Designing an antibody Fv against a Flavobacterium response regulator

The target is a response regulator from Flavobacterium, and the sequence used here may be only one domain of it. Response regulators are bacterial signalling proteins, usually switched by a partner kinase. Everything below, from the poses to the verdicts on binding, was computed from modelled structures, and none of it was measured in a lab.

Target sequence: MAVILEKTKILVYDKSGVFLRYFTKGISDCDFIAFSGTEGADFSLYDYNLILFVADNEINLNEFFKLLNSRVQILFASSLKNNPEDIEELKSWFDIKFININGTKKEVILQLRFHLNQYSKKRLNAQVYI

The binder is an antibody Fv, with a heavy chain (HC) and a light chain (LC). Residues are numbered sequentially along each chain, not by an antibody scheme.

Starting design, HC and LC: VH: QVQLQESGPGLVAPSQSLSITCTVSGFSLTKHSINWVRQPPGKGLEWLGMIWASSITYYNSALKSRLSISKDNSKSQVFLKMNSLHTDDTARYYCARHNRGGMGYWGQGTTVTVSS VL: DIVLTQSPASLSASVGETVTITCRASGNAYNNLAWYQQKQGKSPQLLVYYASNLVDGVPSRFSGSGSGTQYSLKINSLQPDDFGSYYCQHVGLYSTFGGGTKLEIK

Folding the sequences together gives this model.
Amino acid sequence: MAVILEKTKILVYDKSGVFLRYFTKGISDCDFIAFSGTEGADFSLYDYNLILFVADNEINLNEFFKLLNSRVQILFASSLKNNPEDIEELKSWFDIKFININGTKKEVILQLRFHLNQYSKKRLNAQVYI
Amino acid sequence: QVQLQESGPGLVAPSQSLSITCTVSGFSLTKHSINWVRQPPGKGLEWLGMIWASSITYYNSALKSRLSISKDNSKSQVFLKMNSLHTDDTARYYCARHNRGGMGYWGQGTTVTVSS
Amino acid sequence: DIVLTQSPASLSASVGETVTITCRASGNAYNNLAWYQQKQGKSPQLLVYYASNLVDGVPSRFSGSGSGTQYSLKINSLQPDDFGSYYCQHVGLYSTFGGGTKLEIK
Repeated sequence: MAVILEKTKILVYDKSGVFLRYFTKGISDCDFIAFSGTEGADFSLYDYNLILFVADNEINLNEFFKLLNSRVQILFASSLKNNPEDIEELKSWFDIKFININGTKKEVILQLRFHLNQYSKKRLNAQVYI
Repeated sequence: QVQLQESGPGLVAPSQSLSITCTVSGFSLTKHSINWVRQPPGKGLEWLGMIWASSITYYNSALKSRLSISKDNSKSQVFLKMNSLHTDDTARYYCARHNRGGMGYWGQGTTVTVSS
Repeated sequence: DIVLTQSPASLSASVGETVTITCRASGNAYNNLAWYQQKQGKSPQLLVYYASNLVDGVPSRFSGSGSGTQYSLKINSLQPDDFGSYYCQHVGLYSTFGGGTKLEIK
């Protein structure tokens, strides 16, 4: 009996769109869907497997608070200089994983790939292989 | 045990300033945000503002020009200051600790009456 | 800023009845909605967070539901201790409260 896993759906906040384009080109086995912050009344975070929040110059905290939740893991992608005190309080509230965007495009994609592989291992461990 | 307690002036004249102290115990202000909420007599709750563990502050936009929130982590105290008081500022004032998606711990509140 | 319209403003119900209080948001609240109970002369107490998560120790006859712009608090099998006021709150960087619902037990 074969089990076919659907592509991982990743909701992405990226104001500039630059990292969203890098991720889409570099990772073809996931669906990256842009979060606009203007979604309608029928929008649900629970339709997505992961959330990726990009903060490359400063944290847009108004948008970030729209994405906080108790079920869907958040990958927070930012530079170290922009985050330390402002986000540390939130780490105690939620399971947030961090991606450092100070490196090259390739280094950032490798970090994202690492977290996606960990997520895929969790899904596959919950599934039966044939 | 998490506890919060407000201490304020009770009676204040119009045009003066209000200062309220929230004293906390059972947790560190370096790890938790504190919110201020007020309730006029017989009316609903109104959010005033929040101070983060990092000391960054956010204020109710309608009141922002008159509000200041600060803290002293070593004394476990958070301070609310409101300038240019009117009689409409008569209310019970609360401090509350934010946790998870809401305010899980509240002080008893302190009543402030603004009257000539 | 999200504006919350809470209804009804007041209601009366008998012990044992089930009641529902609603909270409508002016825009998507993204399930960042909390519910509070406030008894006369007391501080508010958190009942529900993230729209549907019950705080530990709150009786299971309370439940929260909803998403988007429409949220509800349901109280099954009312007890005498349940009377008081109920508030919804949109939790964000800038928080707002609903206008409240006064629940009187007959």

The site combines helices and loops. One helical stretch, E85 to W93, offers a cluster of acids (E85, D86, E88, E89) ending near an exposed tryptophan. Another offers L61, N62, F65 and K66, and the loops add F35 to F43 and L68 to S70. In the starting model, HC lay over the acidic helix: S33 hydrogen-bonded to target E89, W52 packed against L61, F65 and D86, and H98 sat against W93. LC covered the loops, with Y30 between F35, F43 and K66 while bonding to E39, and with Y50 and L93 reaching the ground around F65 and N69. Each round changed one or more residues of the current lead.

Round 1. The mutations were HC Y58L/LC Y30Q, in CDR-H2 and CDR-L1. Against the starting design, this variant was predicted to lose on affinity by a wide margin, so the lead did not change. HC Y58 had made only slight contact with target L61. LC Y30 had done far more, packing on F35, F43 and K66 and hydrogen-bonding to E39 and to the backbone of G37 and E39. The model found no dependable placement for the variant, so its new contacts are unknown. A likely reason is that glutamine, though polar, has no aromatic ring to fill the space between F35 and F43.

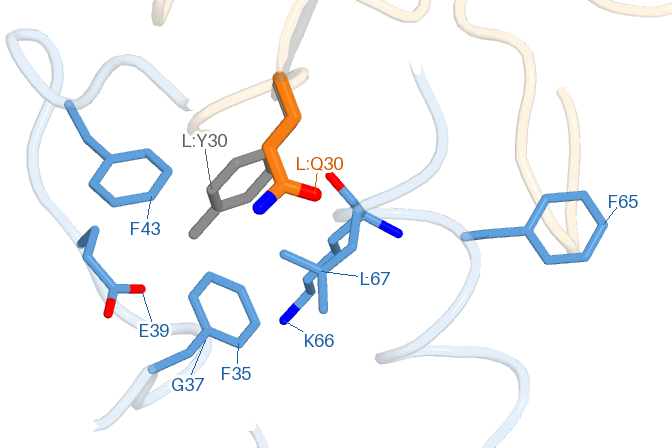
LC Y30Q laid onto the earlier design's pose, with the old side chain in gray, the new one in orange and target residues including F35, E39, F43 and K66 in blue. Here and below, any dashes link polar atoms that lie close in one sampled model; a bond that most other predictions lack is treated as absent in the text.

Round 2. Next came HC H98R/G101L, both in CDR-H3. With these mutations the binder was predicted to bind the target more readily, and it became the current lead. H98 had packed on target W93; R98 instead formed a salt bridge with E89. G101 had made no lasting contact, while L101 packed on F65, L68 and F94. Nearby, HC R100 now packed on W93, though the backbone hydrogen bond from HC A53 to E89 was lost. The gain plausibly came from matching a positive charge to an acid and a greasy side chain to a greasy patch, but the two changes were not tested apart.

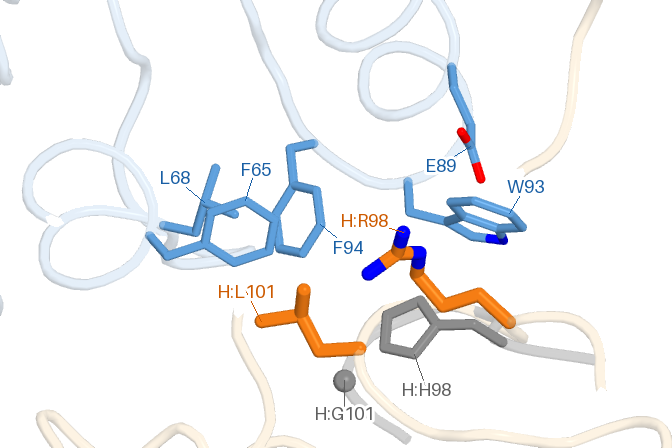
HC H98R and G101L beside target F65, L68, E89, W93 and F94.

Round 3. LC Y30W/L93R altered CDR-L1 and CDR-L3. In this variant the bond with the target was predicted to be weaker than in the current lead, which was kept. W30 still packed on target F35, F43 and K66, but the hydrogen bonds Y30 had made to E39 and its backbone were gone. L93 had packed on L61, N62 and F65; R93 kept only N62. LC N28 also lost its bond to the backbone of G40, while HC Y58 picked up packing on L61. Swapping a nonpolar leucine for a charged arginine beside L61 and F65 probably hurt, though the loss at Y30 could account for as much.

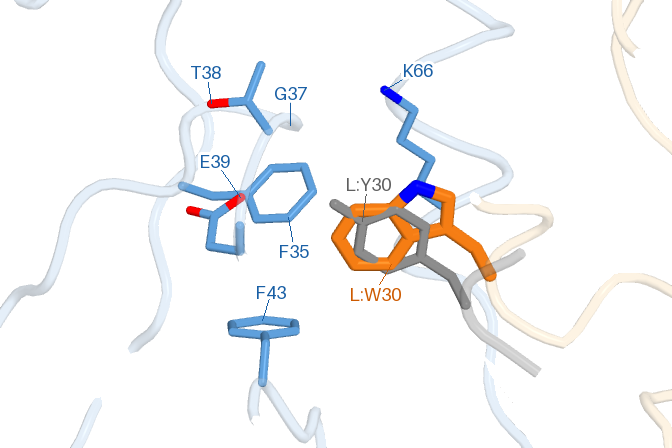
LC Y30W beside target F35, E39, F43 and K66.

Round 4. Four mutations were made together: HC H32K in CDR-H1, HC W52R/I56Y in CDR-H2 and LC Y30T in CDR-L1. The predicted call was a large reduction in binding, and the lead stayed put. H32 had lightly touched target E89 and W93, and I56 had grazed D86. W52 had packed on F65 and D86, and LC Y30 had held its pocket of F35, F43, K66 and E39. No reliable pose emerged for the variant. Losing two large aromatic side chains at once, W52 and Y30, is a reasonable suspect, but nothing here separates the four changes.

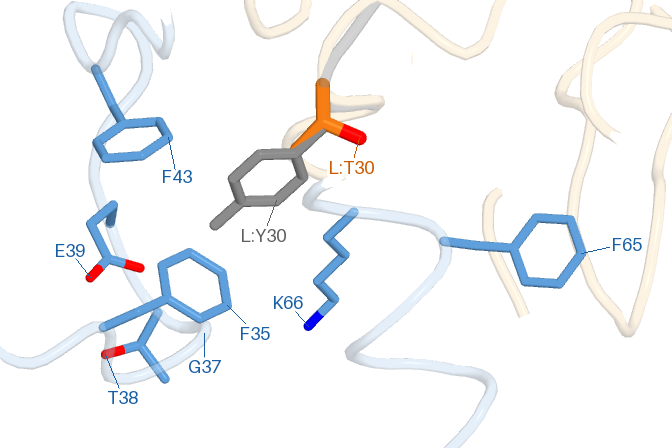
LC Y30T laid onto the earlier design's pose, near target F35, E39, F43 and K66.

Round 5. HC W52L/Y58W changed two CDR-H2 positions. Against the current lead, this variant was predicted to lose on affinity, and heavily, so it was dropped. W52 had packed on target F65 and D86, whereas Y58 had only brushed L61. The model could not place the new side chains with any confidence. Leucine is greasy but much smaller than tryptophan, so it may have covered too little of F65; the part played by Y58W is unknown.

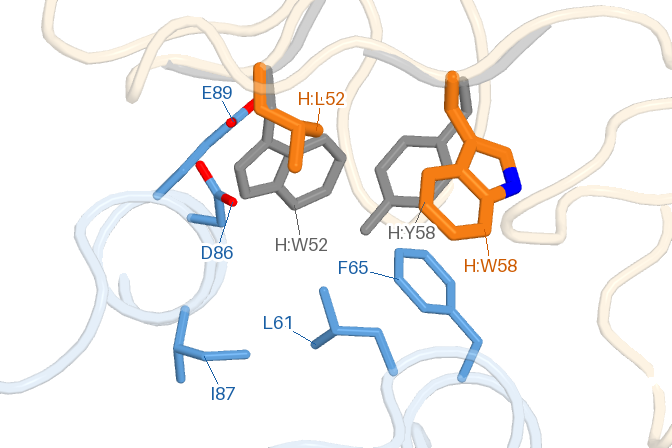
HC W52L and Y58W laid onto the earlier design's pose, near target L61, F65, D86 and E89.

Round 6. LC N28P/Y30D fell within CDR-L1. The binder was now predicted to bind the target far less readily, and the lead was unchanged. N28 had used its side chain to hydrogen-bond to the backbone of target G40, and Y30 had packed on F35, F43 and K66 while bonding to E39. The replacements had no trustworthy pose. Proline has no side-chain group to make N28's bond, and aspartate has no ring to replace Y30's, so either change could have been costly.

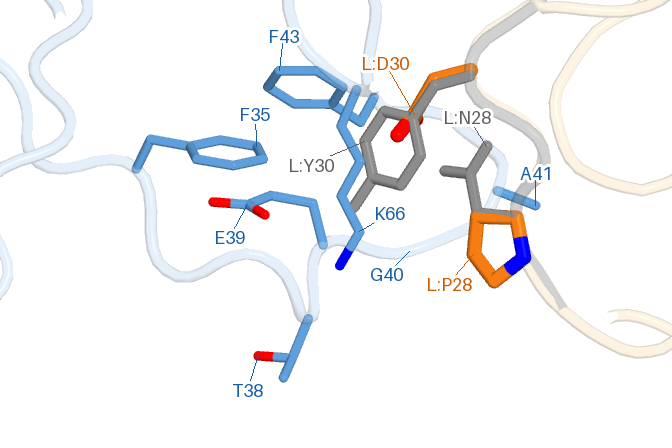
LC N28P and Y30D laid onto the earlier design's pose, near target F35, E39, G40, F43 and K66.

Round 7. This round combined HC W52Y in CDR-H2, HC R97T/R98Q in CDR-H3 and LC Y50N in CDR-L2. The bond with the target was predicted to be much weaker than in the current lead, which survived. W52 had packed on target F65 and D86, R97 had lightly touched W93, and R98 had held its salt bridge with E89. LC Y50 had packed on N69 and hydrogen-bonded to it and to the backbone of L68. The variant's own contacts could not be modelled reliably. One plausible cost is R98Q, since glutamine carries no charge to pair with E89, but the other three mutations may matter as much.

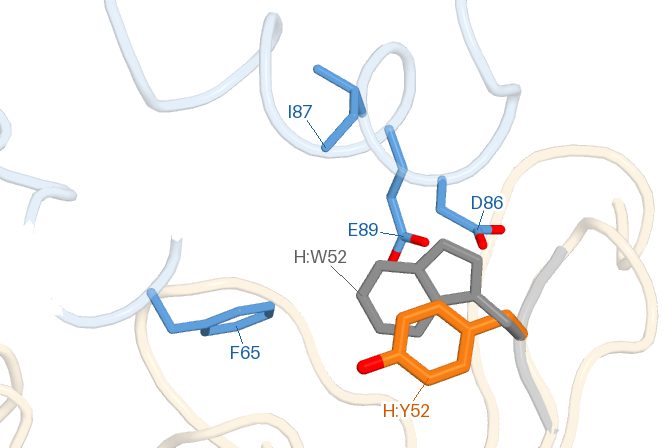
HC W52Y laid onto the earlier design's pose, near target F65, D86 and E89.

Round 8. HC R98L/LC Y94N paired a CDR-H3 change with one in CDR-L3. The predicted call was reduced binding, and the lead remained. R98 had been salt-bridged to target E89; L98 made no lasting contact. LC Y94 had barely met N62, and N94 did not meet the target steadily at all. The lost charge pairing is the likelier cause, because Y94 had little contact to lose.

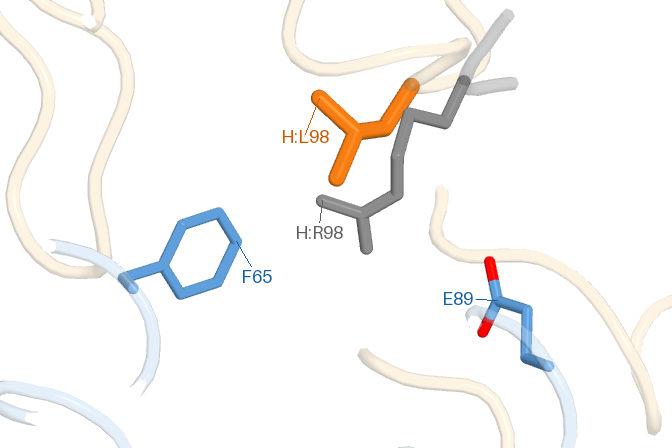
HC R98L beside target F65 and E89.

Round 9. The set was HC A53S/S54D in CDR-H2, HC R100V in CDR-H3 and LC Y50F in CDR-L2. Against the current lead, the variant was predicted to lose on affinity by a large margin and went no further. A53 had sat loosely near target E85, D86 and E89, S54 had hydrogen-bonded to D86, and R100 had packed on W93. LC Y50 had bonded to N69 and the backbone of L68. No firm pose was found. S54D would put a negative charge beside the acidic D86, a probable source of repulsion, though its share of the loss cannot be isolated.

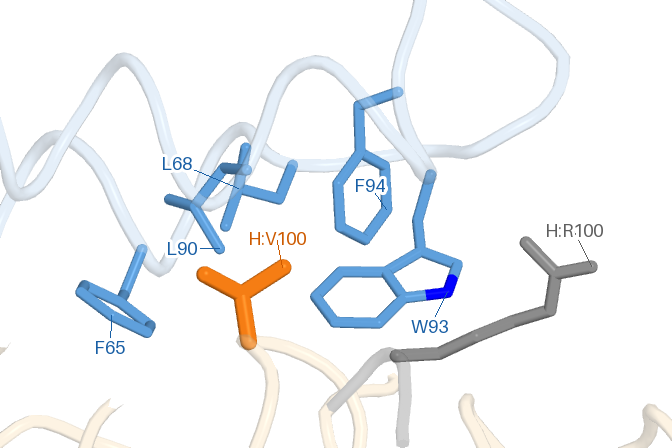
HC R100V laid onto the earlier design's pose, near target F65, L68, L90, W93 and F94.

Round 10. A single mutation, HC N99Y in CDR-H3, was tried. With it the binder was predicted to bind the target more readily, and it became the current lead. N99 had only grazed target W93, and Y99 made no steady contact of its own. The changes lay around it: HC M50 now packed on W93, W52 on L61, and the A53 backbone hydrogen bond to E89 returned. In exchange, the S33 backbone bond and the R98 salt bridge to E89 disappeared, as did R100's packing on W93. The contacts do not really explain the gain; an indirect effect on the loop is possible.

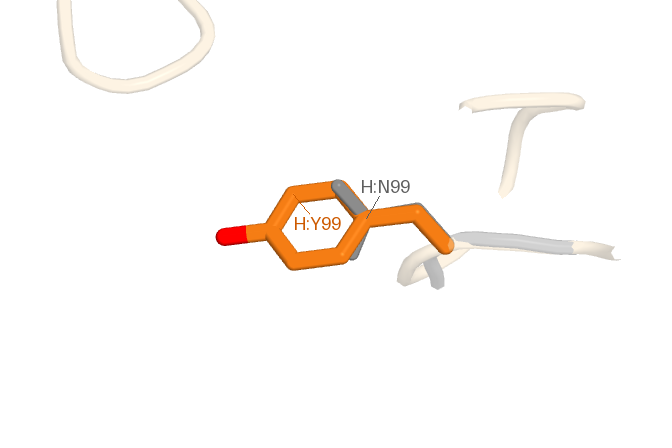
HC N99Y with the old binder laid onto the new pose, where no target residue lies close enough to be drawn.

Round 11. HC A53L was tested alone in CDR-H2. The bond with the target was predicted to be weaker than in the current lead, which was retained. A53 had offered a backbone hydrogen bond to target E89. L53 packed on E88 and E89 instead, without that bond. S33 regained its backbone bond to E89, W52 bonded to the backbone of D86 and R98 packed on E89, but M50 left W93, W52 stopped packing on E89 and S54 stopped packing on D86. The bulkier leucine may have gained its own contacts at its neighbors' expense.

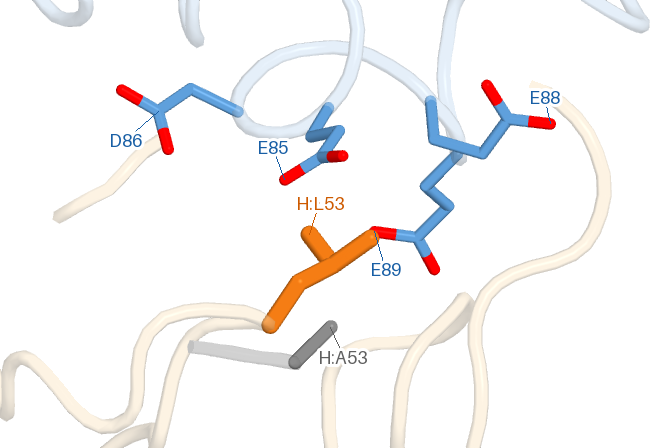
HC A53L with the old binder laid onto the new pose, near target E85, D86, E88 and E89.

Round 12. HC I56T, also in CDR-H2, came next. The predicted call was reduced binding, so the lead held. I56 had packed on target D86, and T56 scarcely reached it. HC M50 lost W93 and LC N32 lost its packing on L68. There were gains too: an S33 backbone bond to E89, an N32 bond to the backbone of F65 and packing of LC L93 on N62. Threonine's smaller nonpolar surface may explain the lost packing, but with contacts moving both ways the overall result is only partly explained.

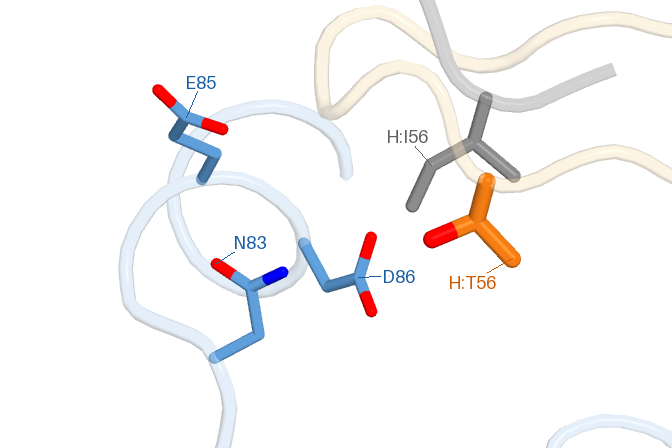
HC I56T beside target N83, E85 and D86.

Round 13. LC G92T put a side chain into CDR-L3 where there had been none. Against the current lead, the variant was predicted to lose on affinity, and it was set aside. G92 had lain lightly against target F65, L68 and W93, and T92 packed on F65. Elsewhere, S33 and S54 gained backbone bonds to E89 and D86, and HC L101 packed on F94, but M50 lost W93, W52 lost E89 and A53 lost its backbone bond to E89. The added bulk may have disturbed a close fit.

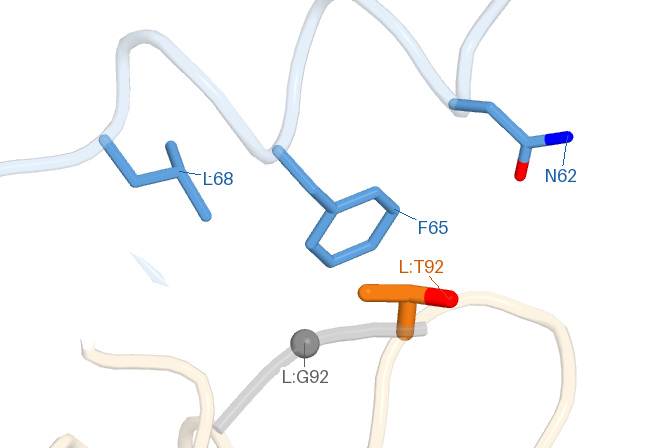
LC G92T beside target N62, F65 and L68.

Round 14. Four HC mutations were combined: I34V in CDR-H1, A53L/I56T in CDR-H2 and M103L in CDR-H3. The binder was now predicted to bind the target more readily, and this variant became the lead. I34 and M103 had no steady target contact before or after. T56 again only skimmed target D86, where I56 had packed. L53 packed on E88 and E89 and, unlike in round 11, kept its backbone bond to E89. HC S54 also packed on E85, and LC N32 bonded to the backbone of F65. Keeping the E89 bond while adding leucine's packing may have helped, but the credit belongs to the set, since A53L and I56T had each lost alone.

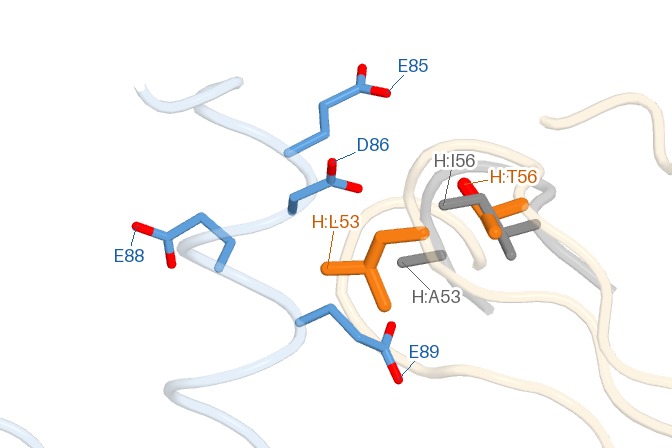
HC A53L and I56T beside target E85, D86, E88 and E89.

The round 14 variant was the overall best, predicted to bind far better than the starting design. Its seven mutations are all in HC: I34V, A53L, I56T, H98R, N99Y, G101L and M103L.

Final design, HC and LC: VH: QVQLQESGPGLVAPSQSLSITCTVSGFSLTKHSVNWVRQPPGKGLEWLGMIWLSSTTYYNSALKSRLSISKDNSKSQVFLKMNSLHTDDTARYYCARRYRLGLGYWGQGTTVTVSS VL: DIVLTQSPASLSASVGETVTITCRASGNAYNNLAWYQQKQGKSPQLLVYYASNLVDGVPSRFSGSGSGTQYSLKINSLQPDDFGSYYCQHVGLYSTFGGGTKLEIK

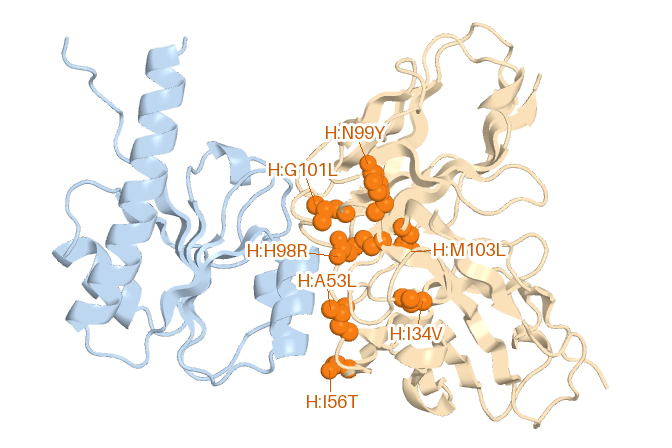
The whole final complex, with the target in pale blue, the binder in pale orange and the side chains that differ from the start as orange spheres.

What does this target want from a binder? On LC, the predictions favor tyrosine at position 30, where an aromatic ring meets F35, F43 and K66 and a polar group reaches E39. Glutamine, tryptophan, threonine and aspartate all fell short there, though always alongside other mutations. Y50 also looks worth keeping, as does a nonpolar L93 against L61 and F65, and G92 is best left small.

On HC, W52 is the broad anchor over L61, F65 and E89; arginine, leucine and tyrosine all did badly there, again in combinations. L101 suits the greasy ground by L68. Arginine at 98 is favored over glutamine or leucine, but its role shifted: in the final model it bonds to S92 and packs on W93, with no salt bridge to E89. Near the acidic helix, hydrogen-bonding groups such as S33 and S54 fit well, and added negative charge is best avoided. Leucine at 53 and threonine at 56 are favored only in the final combination, a reminder that a mutation that fails alone may still be worth testing in company.